User: The target is the S1-like domain-containing protein from Coprobacillaceae.

Target sequence: MRIRRFHLNQIRYNKTEYSASLKASILRIGFSLPIRASLQDDKLICLDGHKRLSALEDILKENPDYKRGDYVYVEIMDNGDSRSNDSWRRRNLH

Starting nanobody, numbered sequentially along the chain: QVQLQESGGGLVEAGGSLRLSCLGSGLFSSLTAVGWFRQAPGKEREFVASIYRLTGKTNYADSVKGRFTISRDNAKNTVYLQMSSLKPEDTAVYYCAGEDVYSRDVWGQGTQVTVSS

Structure prediction before any mutation:
Amino acid sequence: MRIRRFHLNQIRYNKTEYSASLKASILRIGFSLPIRASLQDDKLICLDGHKRLSALEDILKENPDYKRGDYVYVEIMDNGDSRSNDSWRRRNLH
Amino acid sequence: QVQLQESGGGLVEAGGSLRLSCLGSGLFSSLTAVGWFRQAPGKEREFVASIYRLTGKTNYADSVKGRFTISRDNAKNTVYLQMSSLKPEDTAVYYCAGEDVYSRDVWGQGTQVTVSS
């Protein structure tokens, strides 16, 4: 299991509603724990942390100079499903 | 949103070399795969080469293996295609293309490469 730092735009997540208190907490102290994601076809897919990522997205839209930036620590949980590394190439063939 | 701009195309003699560049603007870091496709007149578009961001994996069409090299410079938001030992059959419009983390595609406008005999 490995924790690495990524930009928010490198993580696939579902935009999810979150409480004002969660957003306020992230503004003050950032994320207390890494989000959890799997690596599939060279993509980081969020497993846990959709609300925190959604709040960070809105924070950055409202204040692009947010002092903690757009970096997120990610714990990568499952690295075994990379069988479709060629899916993009296959989708664009005739 | 990401925009891709190709450059470096032109006319070159057979056996020559050419380096294509694909400059990304906007959220270039969101692209998990970037690569090159080409289309000659009257033919279907074909895959040339690709490079993946996280693994660094490269793929090449059999027709260009050993002659073309793809590379990525993240500091410059640029992907390169170094073409060597060019043949008249390499003549085509070359398109830069990418896939983002949500599997959405982006395409450049293309750059003409013409290899004369």

Model: Every structure and binding outcome here is a computed prediction, and none has been measured.

User: What do A33R, Y52G and S103N do to the nanobody?

Model: Together they are expected to help. In CDR1, Ala33 only packs against target Trp88; arginine keeps that contact and adds a salt bridge to target Asp42 and a hydrogen bond to Asn85. In CDR2, glycine gives up Tyr52's packing on target Asp42 and its bond to the Asn85 backbone. In CDR3, Asn103 hydrogen-bonds to target Lys43, which serine only grazes. The new polar contacts may outweigh the losses, though no mutation can be credited alone. This variant becomes the parent.

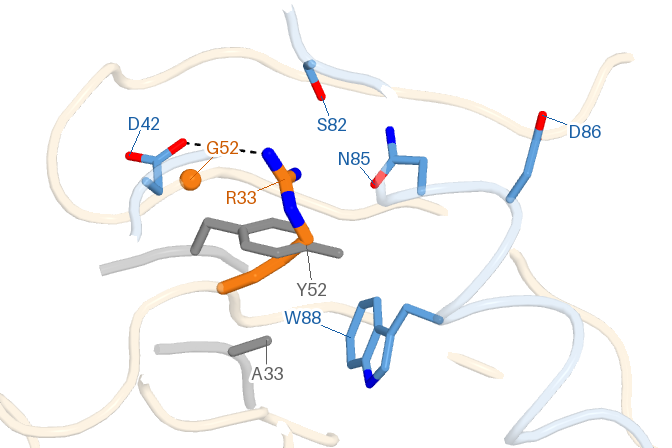
A33R and Y52G near target Asp42, Asn85 and Trp88, with old side chains gray, new ones orange and target residues blue. Throughout, dashed lines are the polar contacts of just the one model drawn; the text goes by what most predictions agree on, which may be fewer bonds.

User: How about K57L, Y102D and D105N?

Model: Predicted binding is much weaker, so the parent stays. Leu57 gains packing on target Ser82 and Arg83, but CDR3 loses more. Asp102 lacks the tyrosine's packing on target Arg12 and its hydrogen bond to the Tyr13 backbone. Neutral Asn105 still bonds to target Asn92, but loses the aspartate's salt bridge to Arg91 and hydrogen bond to Trp88.

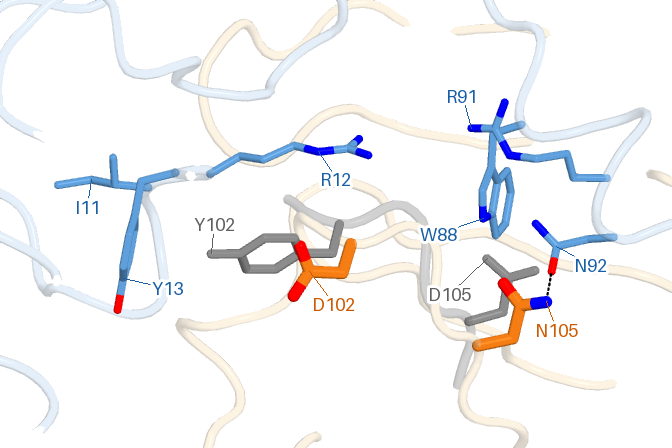
D105N and Y102D with target Arg12, Tyr13, Trp88, Arg91 and Asn92.

User: And L54H, E99Y and V101L?

Model: These are computed to be strongly unfavorable. The variant has no reliable pose, so only the parent's contacts can be described. There, Leu54 in CDR2 rests on target Phe6, Asp42 and Leu44. In CDR3, Glu99 pairs with target Lys43 and Arg91, and Val101 fits against Gln10, Ile11, Arg12 and Lys43. Any of the replacements could be responsible.

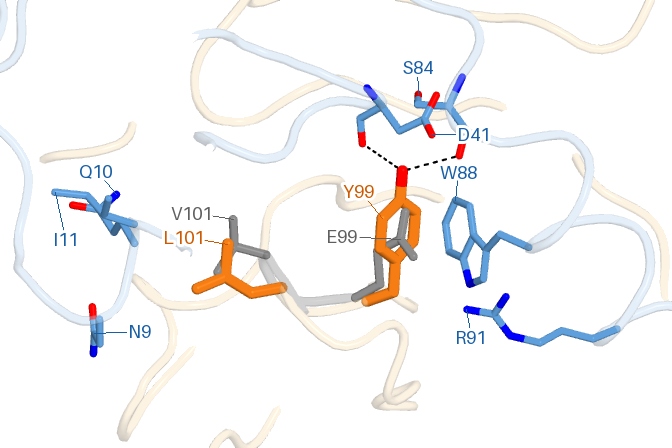
V101L and E99Y with target Gln10, Ile11, Trp88 and Arg91.

User: What about T32H, L54P and Y102L?

Model: The set is expected to hurt badly, and the binding pose is again uncertain. Histidine adds bulk where CDR1's Thr32 meets target Asp42 and Lys43. Proline could distort the backbone that Leu54 uses to bond to target Asp42, and leucine cannot supply Tyr102's side-chain hydrogen bonding.

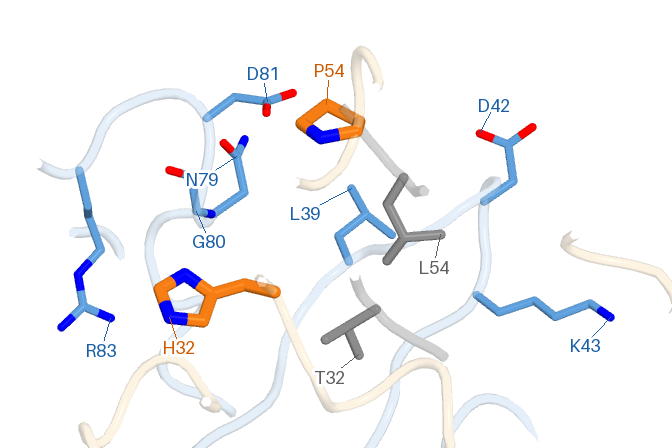
L54P and T32H with target Leu39, Asp42 and Lys43.

User: Suppose the mutations are S30R, R33Y and D100E?

Model: Predicted binding falls sharply. Tyr33 packs broadly and bonds to the target's Asp41 backbone, but forfeits the salt bridge to Asp42. Arg30 rests on target Asn9 as serine does, and Glu100, like aspartate, hardly reaches Lys43. Elsewhere, binder Val101 loses its packing on target Gln10 and Ile11, so the damage may extend beyond the mutated sites.

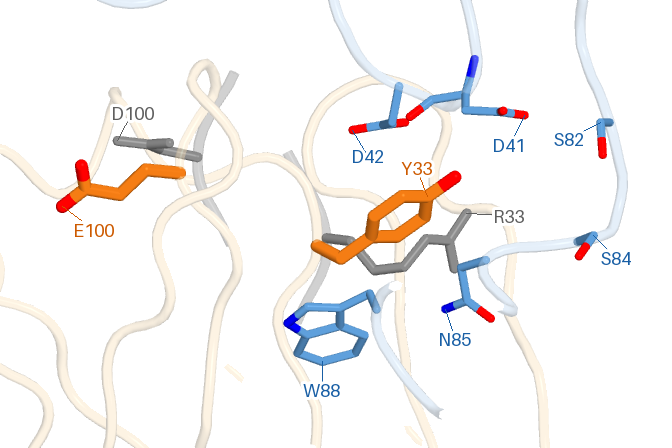
R33Y and D100E with target Asp41, Asp42, Asn85 and Trp88.

User: How do R33L, V101W and Y102D fare?

Model: They are computed to be very unfavorable. Leu33 retains only the packing on target Trp88, and Asp102 scarcely contacts Arg12. Trp101 reaches target Leu44 but leaves Gln10 and Ile11, and its backbone bonds to Lys43 instead of Arg12. Binder Glu99 also loses its salt bridge to target Lys43, suggesting that CDR3 sits differently.

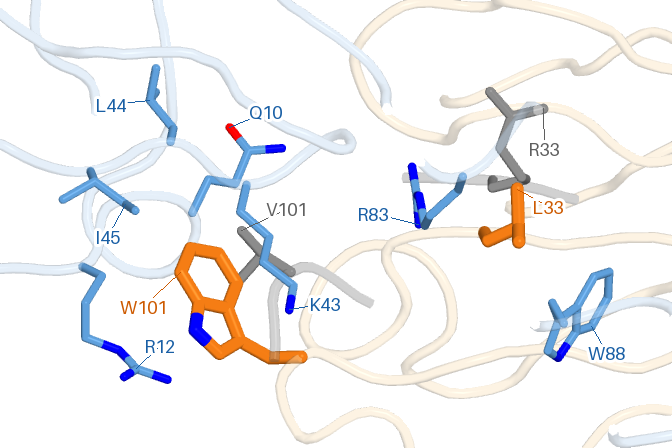
V101W and R33L with target Gln10, Arg12, Lys43, Leu44 and Trp88.

User: What happens with L54Y, G98R and D105F?

Model: Predicted binding is weaker. Tyr54 trades target Leu44 for Leu39 and a hydrogen bond to Gln10. In CDR3, Arg98 only brushes target Trp88, as glycine does. Phe105 packs on target Trp88 and Arg91 but gives up the aspartate's salt bridge and hydrogen bonds, which packing may not replace.

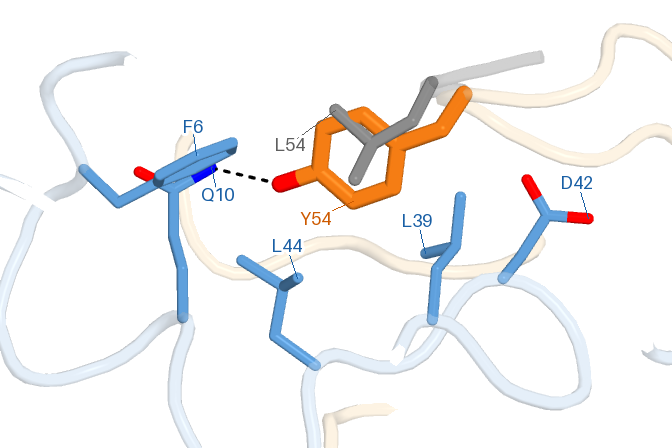
L54Y with target Phe6, Gln10, Leu39, Asp42 and Leu44.

User: What does R33Y do alone?

Model: It is expected to hurt. Tyrosine packs against target Asp41, Asp42, Asn85 and Trp88 and bonds to the Asp41 backbone, yet loses the salt bridge to Asp42 and the hydrogen bond to Asn85. I infer that this acidic patch prefers a positive charge to an aromatic ring.

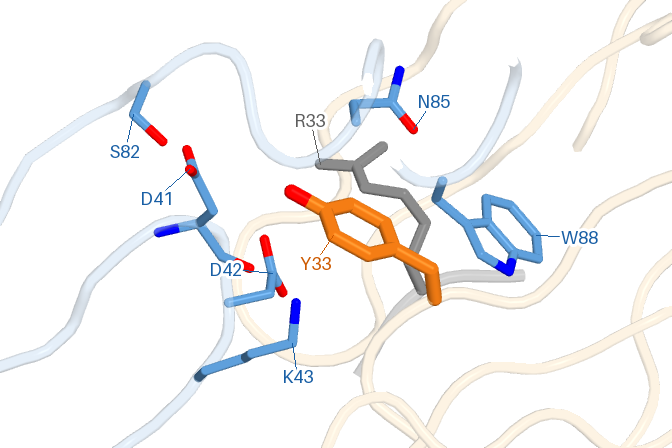
R33Y with target Asp41, Asp42, Asn85 and Trp88.

User: And N59T?

Model: Predicted binding is essentially unchanged, and the parent is kept. Asn59 in CDR2 packs against target Asn85, while threonine only skims Asn85 and Arg89. That contact seems to contribute little.

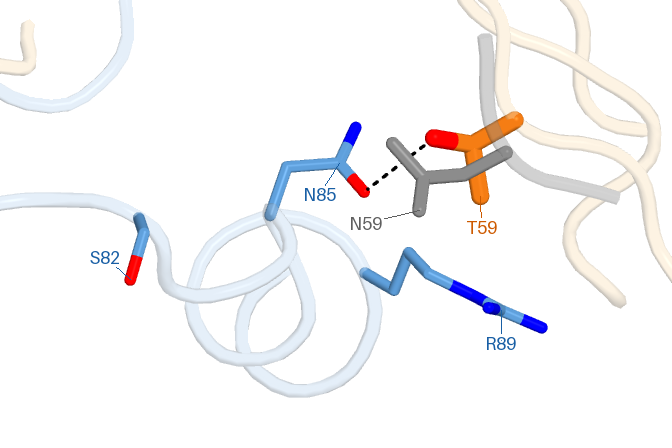
N59T with target Ser82, Asn85 and Arg89.

User: What if N59T comes with G35A and E99I?

Model: That combination is computed to be unfavorable. Ala35 in CDR1 gains packing on target Trp88, and Thr59 settles against Arg89. Ile99 still contacts target Trp88 but cannot form the glutamate's salt bridges to Lys43 and Arg91. Binder Ser50 and Asp105 also lose contacts with target Trp88. The missing charge is a plausible cause, though G35A could contribute.

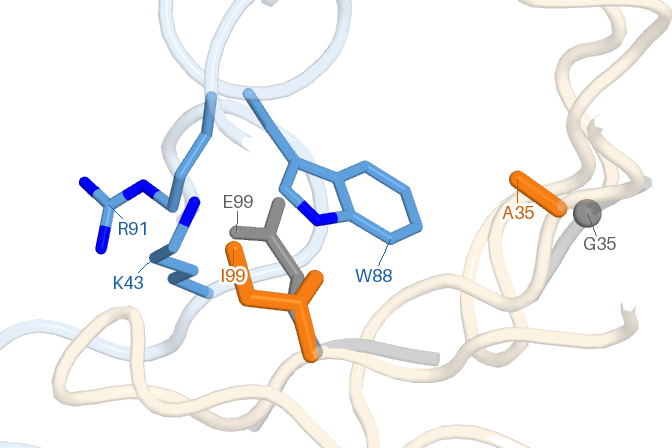
E99I and G35A with target Lys43, Trp88 and Arg91.

User: What does T32A do?

Model: Predicted binding is stronger. Thr32 packs on target Asp42 and Lys43, while alanine touches just Lys43. Elsewhere, binder Ser29 gains a hydrogen bond to target Asn9, and binder Glu99 gains packing on target Lys43. A smaller side chain may let the neighboring loops settle more closely. The parent now carries T32A along with A33R, Y52G and S103N.

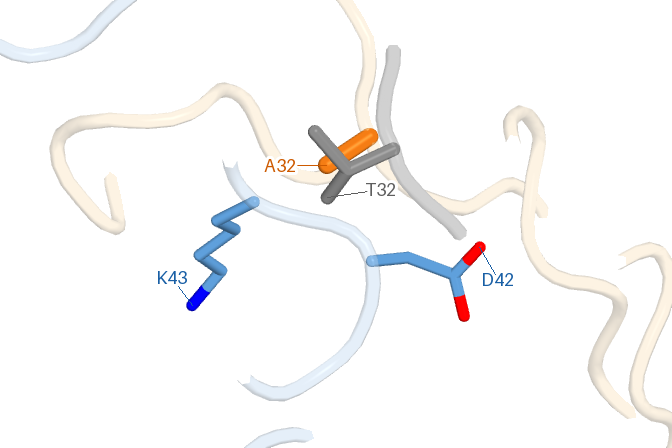
T32A with target Asp42 and Lys43.

User: How does L54Y do by itself on this parent?

Model: The mutation is expected to hurt. Tyrosine keeps the contacts with target Phe6 and Asp42, adds Leu39 and hydrogen-bonds to Gln10, but leaves Leu44. Binder Lys57 also comes away from target Ser82. Leucine's compact, nonpolar shape probably suits this patch better, despite the ring's new contacts.

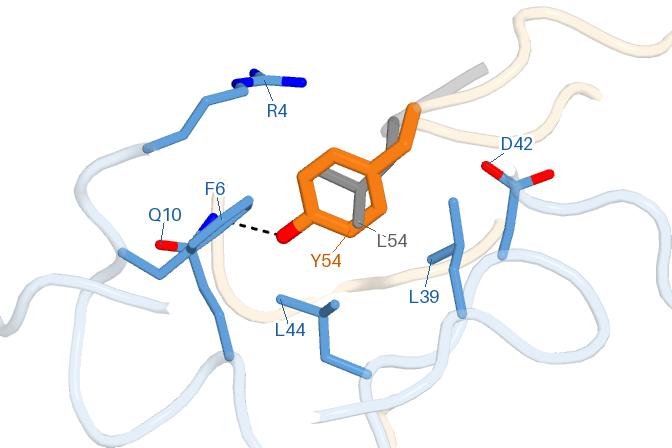
L54Y with target Phe6, Gln10, Leu39, Asp42 and Leu44.

User: What about L54N, G98M and V101Q?

Model: Predicted binding is far weaker, with no dependable pose to inspect. Polar amides replace Leu54 and Val101, which in the parent pack against the target around Phe6 and Arg12, respectively. Methionine adds bulk where Gly98 lies near target Trp88. Their effects cannot be separated.

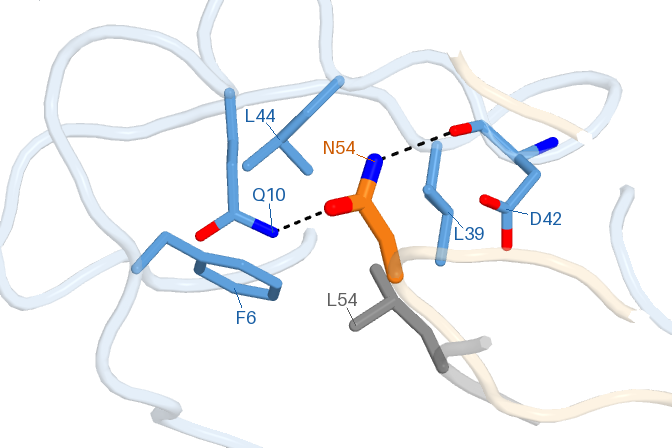
L54N with target Phe6, Asp42 and Leu44.

User: And Y102A?

Model: This mutation alone is computed to be highly unfavorable. Alanine hardly reaches target Arg12 and loses the hydrogen bond to the Tyr13 backbone, while neighboring binder Val101 loses its packing on target Lys43. Tyrosine appears to anchor CDR3, offering both a flat face for the arginine and a hydroxyl for hydrogen bonding.

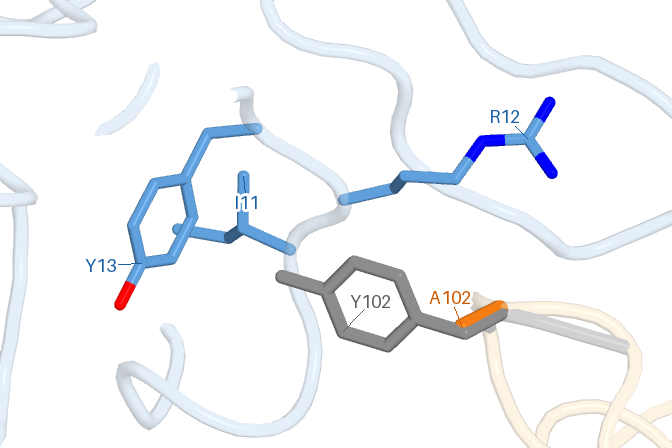
Y102A with target Ile11, Arg12 and Tyr13.

User: How about R53Q, Y102F and N103R?

Model: Together they are expected to hurt considerably. Gln53 in CDR2 makes a backbone hydrogen bond to target Asp42, which the arginine only grazes. Phe102 still packs on target Arg12 but loses the bond to Tyr13. Arg103 swaps the hydrogen bond to target Lys43 for one to Ser87, and brings positive charge close to Arg12, Lys43 and Arg91. Repulsion and the missing hydroxyl could both matter.

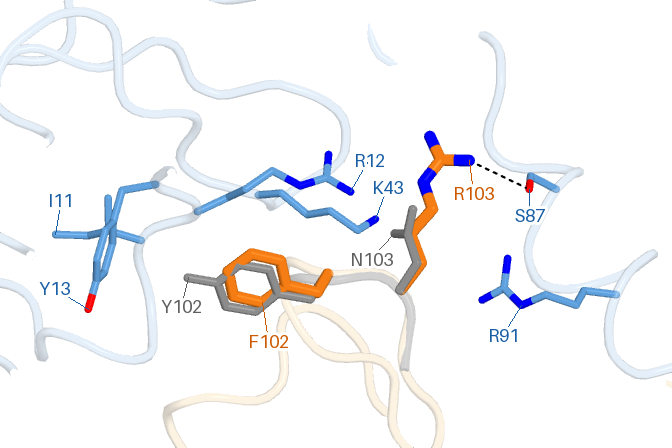
N103R and Y102F with target Arg12, Tyr13, Lys43, Ser87 and Arg91.

User: What is the effect of Y102E?

Model: Predicted binding weakens. Glutamate packs on target Arg12, but forms no salt bridge with it and loses the hydrogen bond to Tyr13. A new salt bridge from binder Lys57 to target Asp81 does not make up the difference. The retained packing may explain why the loss is milder than with alanine.

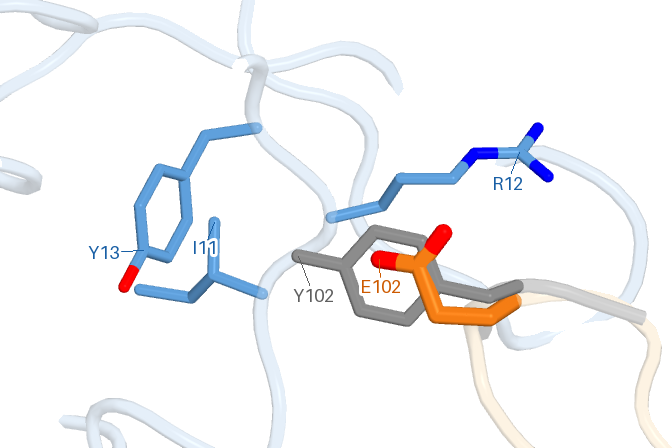
Y102E with target Ile11, Arg12 and Tyr13.

User: What about T55D, G98N and D105S?

Model: They are computed to be strongly unfavorable. Thr55 in CDR2 packs on target Asp42 and bonds to it through both backbone and side chain. Aspartate keeps only the backbone bond and sets like charges side by side. Asn98 finds no stable contact, and Ser105 holds target Asn92 but loses Trp88 and Arg91. Charge pairing thus looks poorer in both loops.

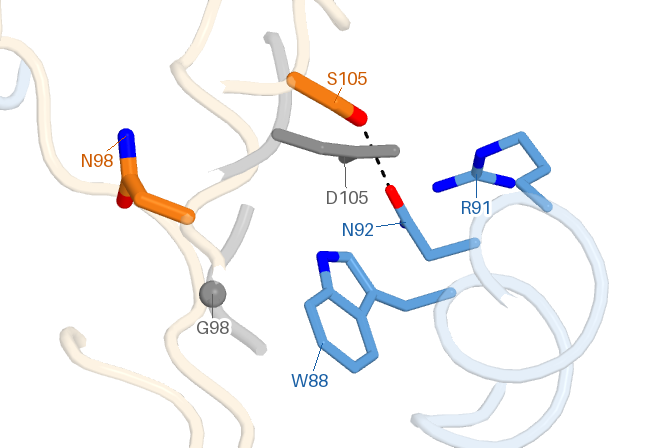
D105S and G98N with target Trp88, Arg91 and Asn92.

User: And T55N?

Model: Predicted binding is much weaker. Yet asparagine keeps the threonine's hydrogen bonds and packing with target Asp42. Binder Lys57 shifts from target Ser82 to Asp81, binder Ala97 leaves target Trp88, and binder Arg33 gains packing on target Asn85. These contacts do not explain so large a drop.

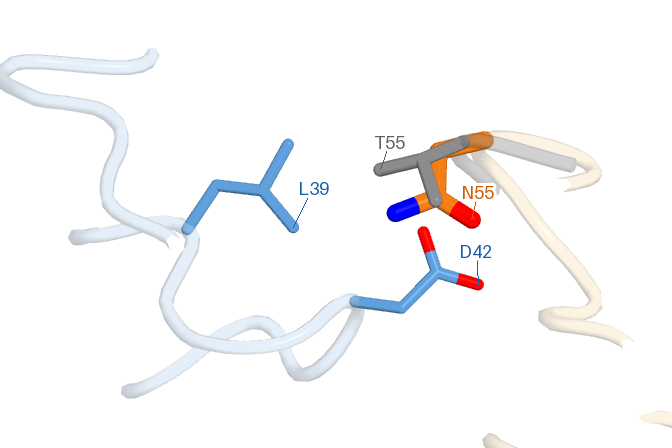
T55N with target Leu39 and Asp42.

User: What do G35D, K57Q and V101D do?

Model: They are expected to hurt severely, and the variant cannot be placed on the target with confidence. Judging from the parent, Asp35 would put a charge near target Trp88, Gln57 would alter the contact with Ser82, and Asp101 would replace nonpolar packing against Gln10, Arg12 and Lys43. The parent stays.

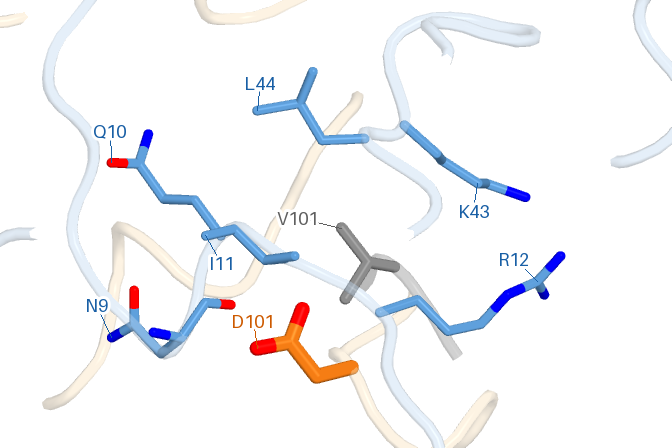
V101D, with the variant laid onto the earlier design's pose, near target Gln10, Arg12 and Lys43.

User: Which design is best overall?

Model: It is the one carrying T32A, A33R, Y52G and S103N. Its predicted binding is much stronger than the starting nanobody's, and its interface is modelled with confidence.

Final sequence: QVQLQESGGGLVEAGGSLRLSCLGSGLFSSLARVGWFRQAPGKEREFVASIGRLTGKTNYADSVKGRFTISRDNAKNTVYLQMSSLKPEDTAVYYCAGEDVYNRDVWGQGTQVTVSS

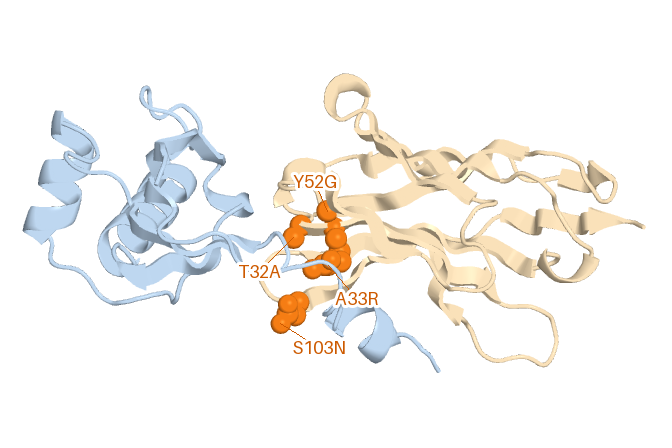
The whole final complex, with the target pale blue, the binder pale orange and side chains that differ from the start as orange spheres.

User: What does this target want from a binder?

Model: The predictions favor matching each patch's charge and shape. The target's acidic patch suits arginine at binder position 33. In the final model, Arg33 pairs with target Asp86 rather than Asp42, bonds to the Asp41 backbone and packs on Trp88, though it also lies near positive Lys43. Beside it, position 32 does better as alanine than as threonine.

In CDR2, the predictions favor Leu54 against target Phe6 and Leu44, and Thr55 on target Asp42. Binder position 59 tolerates asparagine or threonine.

In CDR3, Tyr102 has the clearest support, packing on target Arg12 and bonding to the Tyr13 backbone. Binder Glu99 and Asp105 complement the basic patch of target Lys43 and Arg91, with compact Val101 and neutral, polar Asn103 nearby. Support for these four comes only from combined mutations. Binder framework residues Phe37, Phe47 and Trp107 complete the interface, packing on the target's helix around Trp88, Arg89 and Asn92.

The predictions argue against replacing Tyr102, putting tyrosine at 33 or 54, or changing Thr55 even to asparagine. More tentatively, they disfavor removing the acids at 99 and 105, or placing like charges together, as with aspartate at 55 or arginine at 103.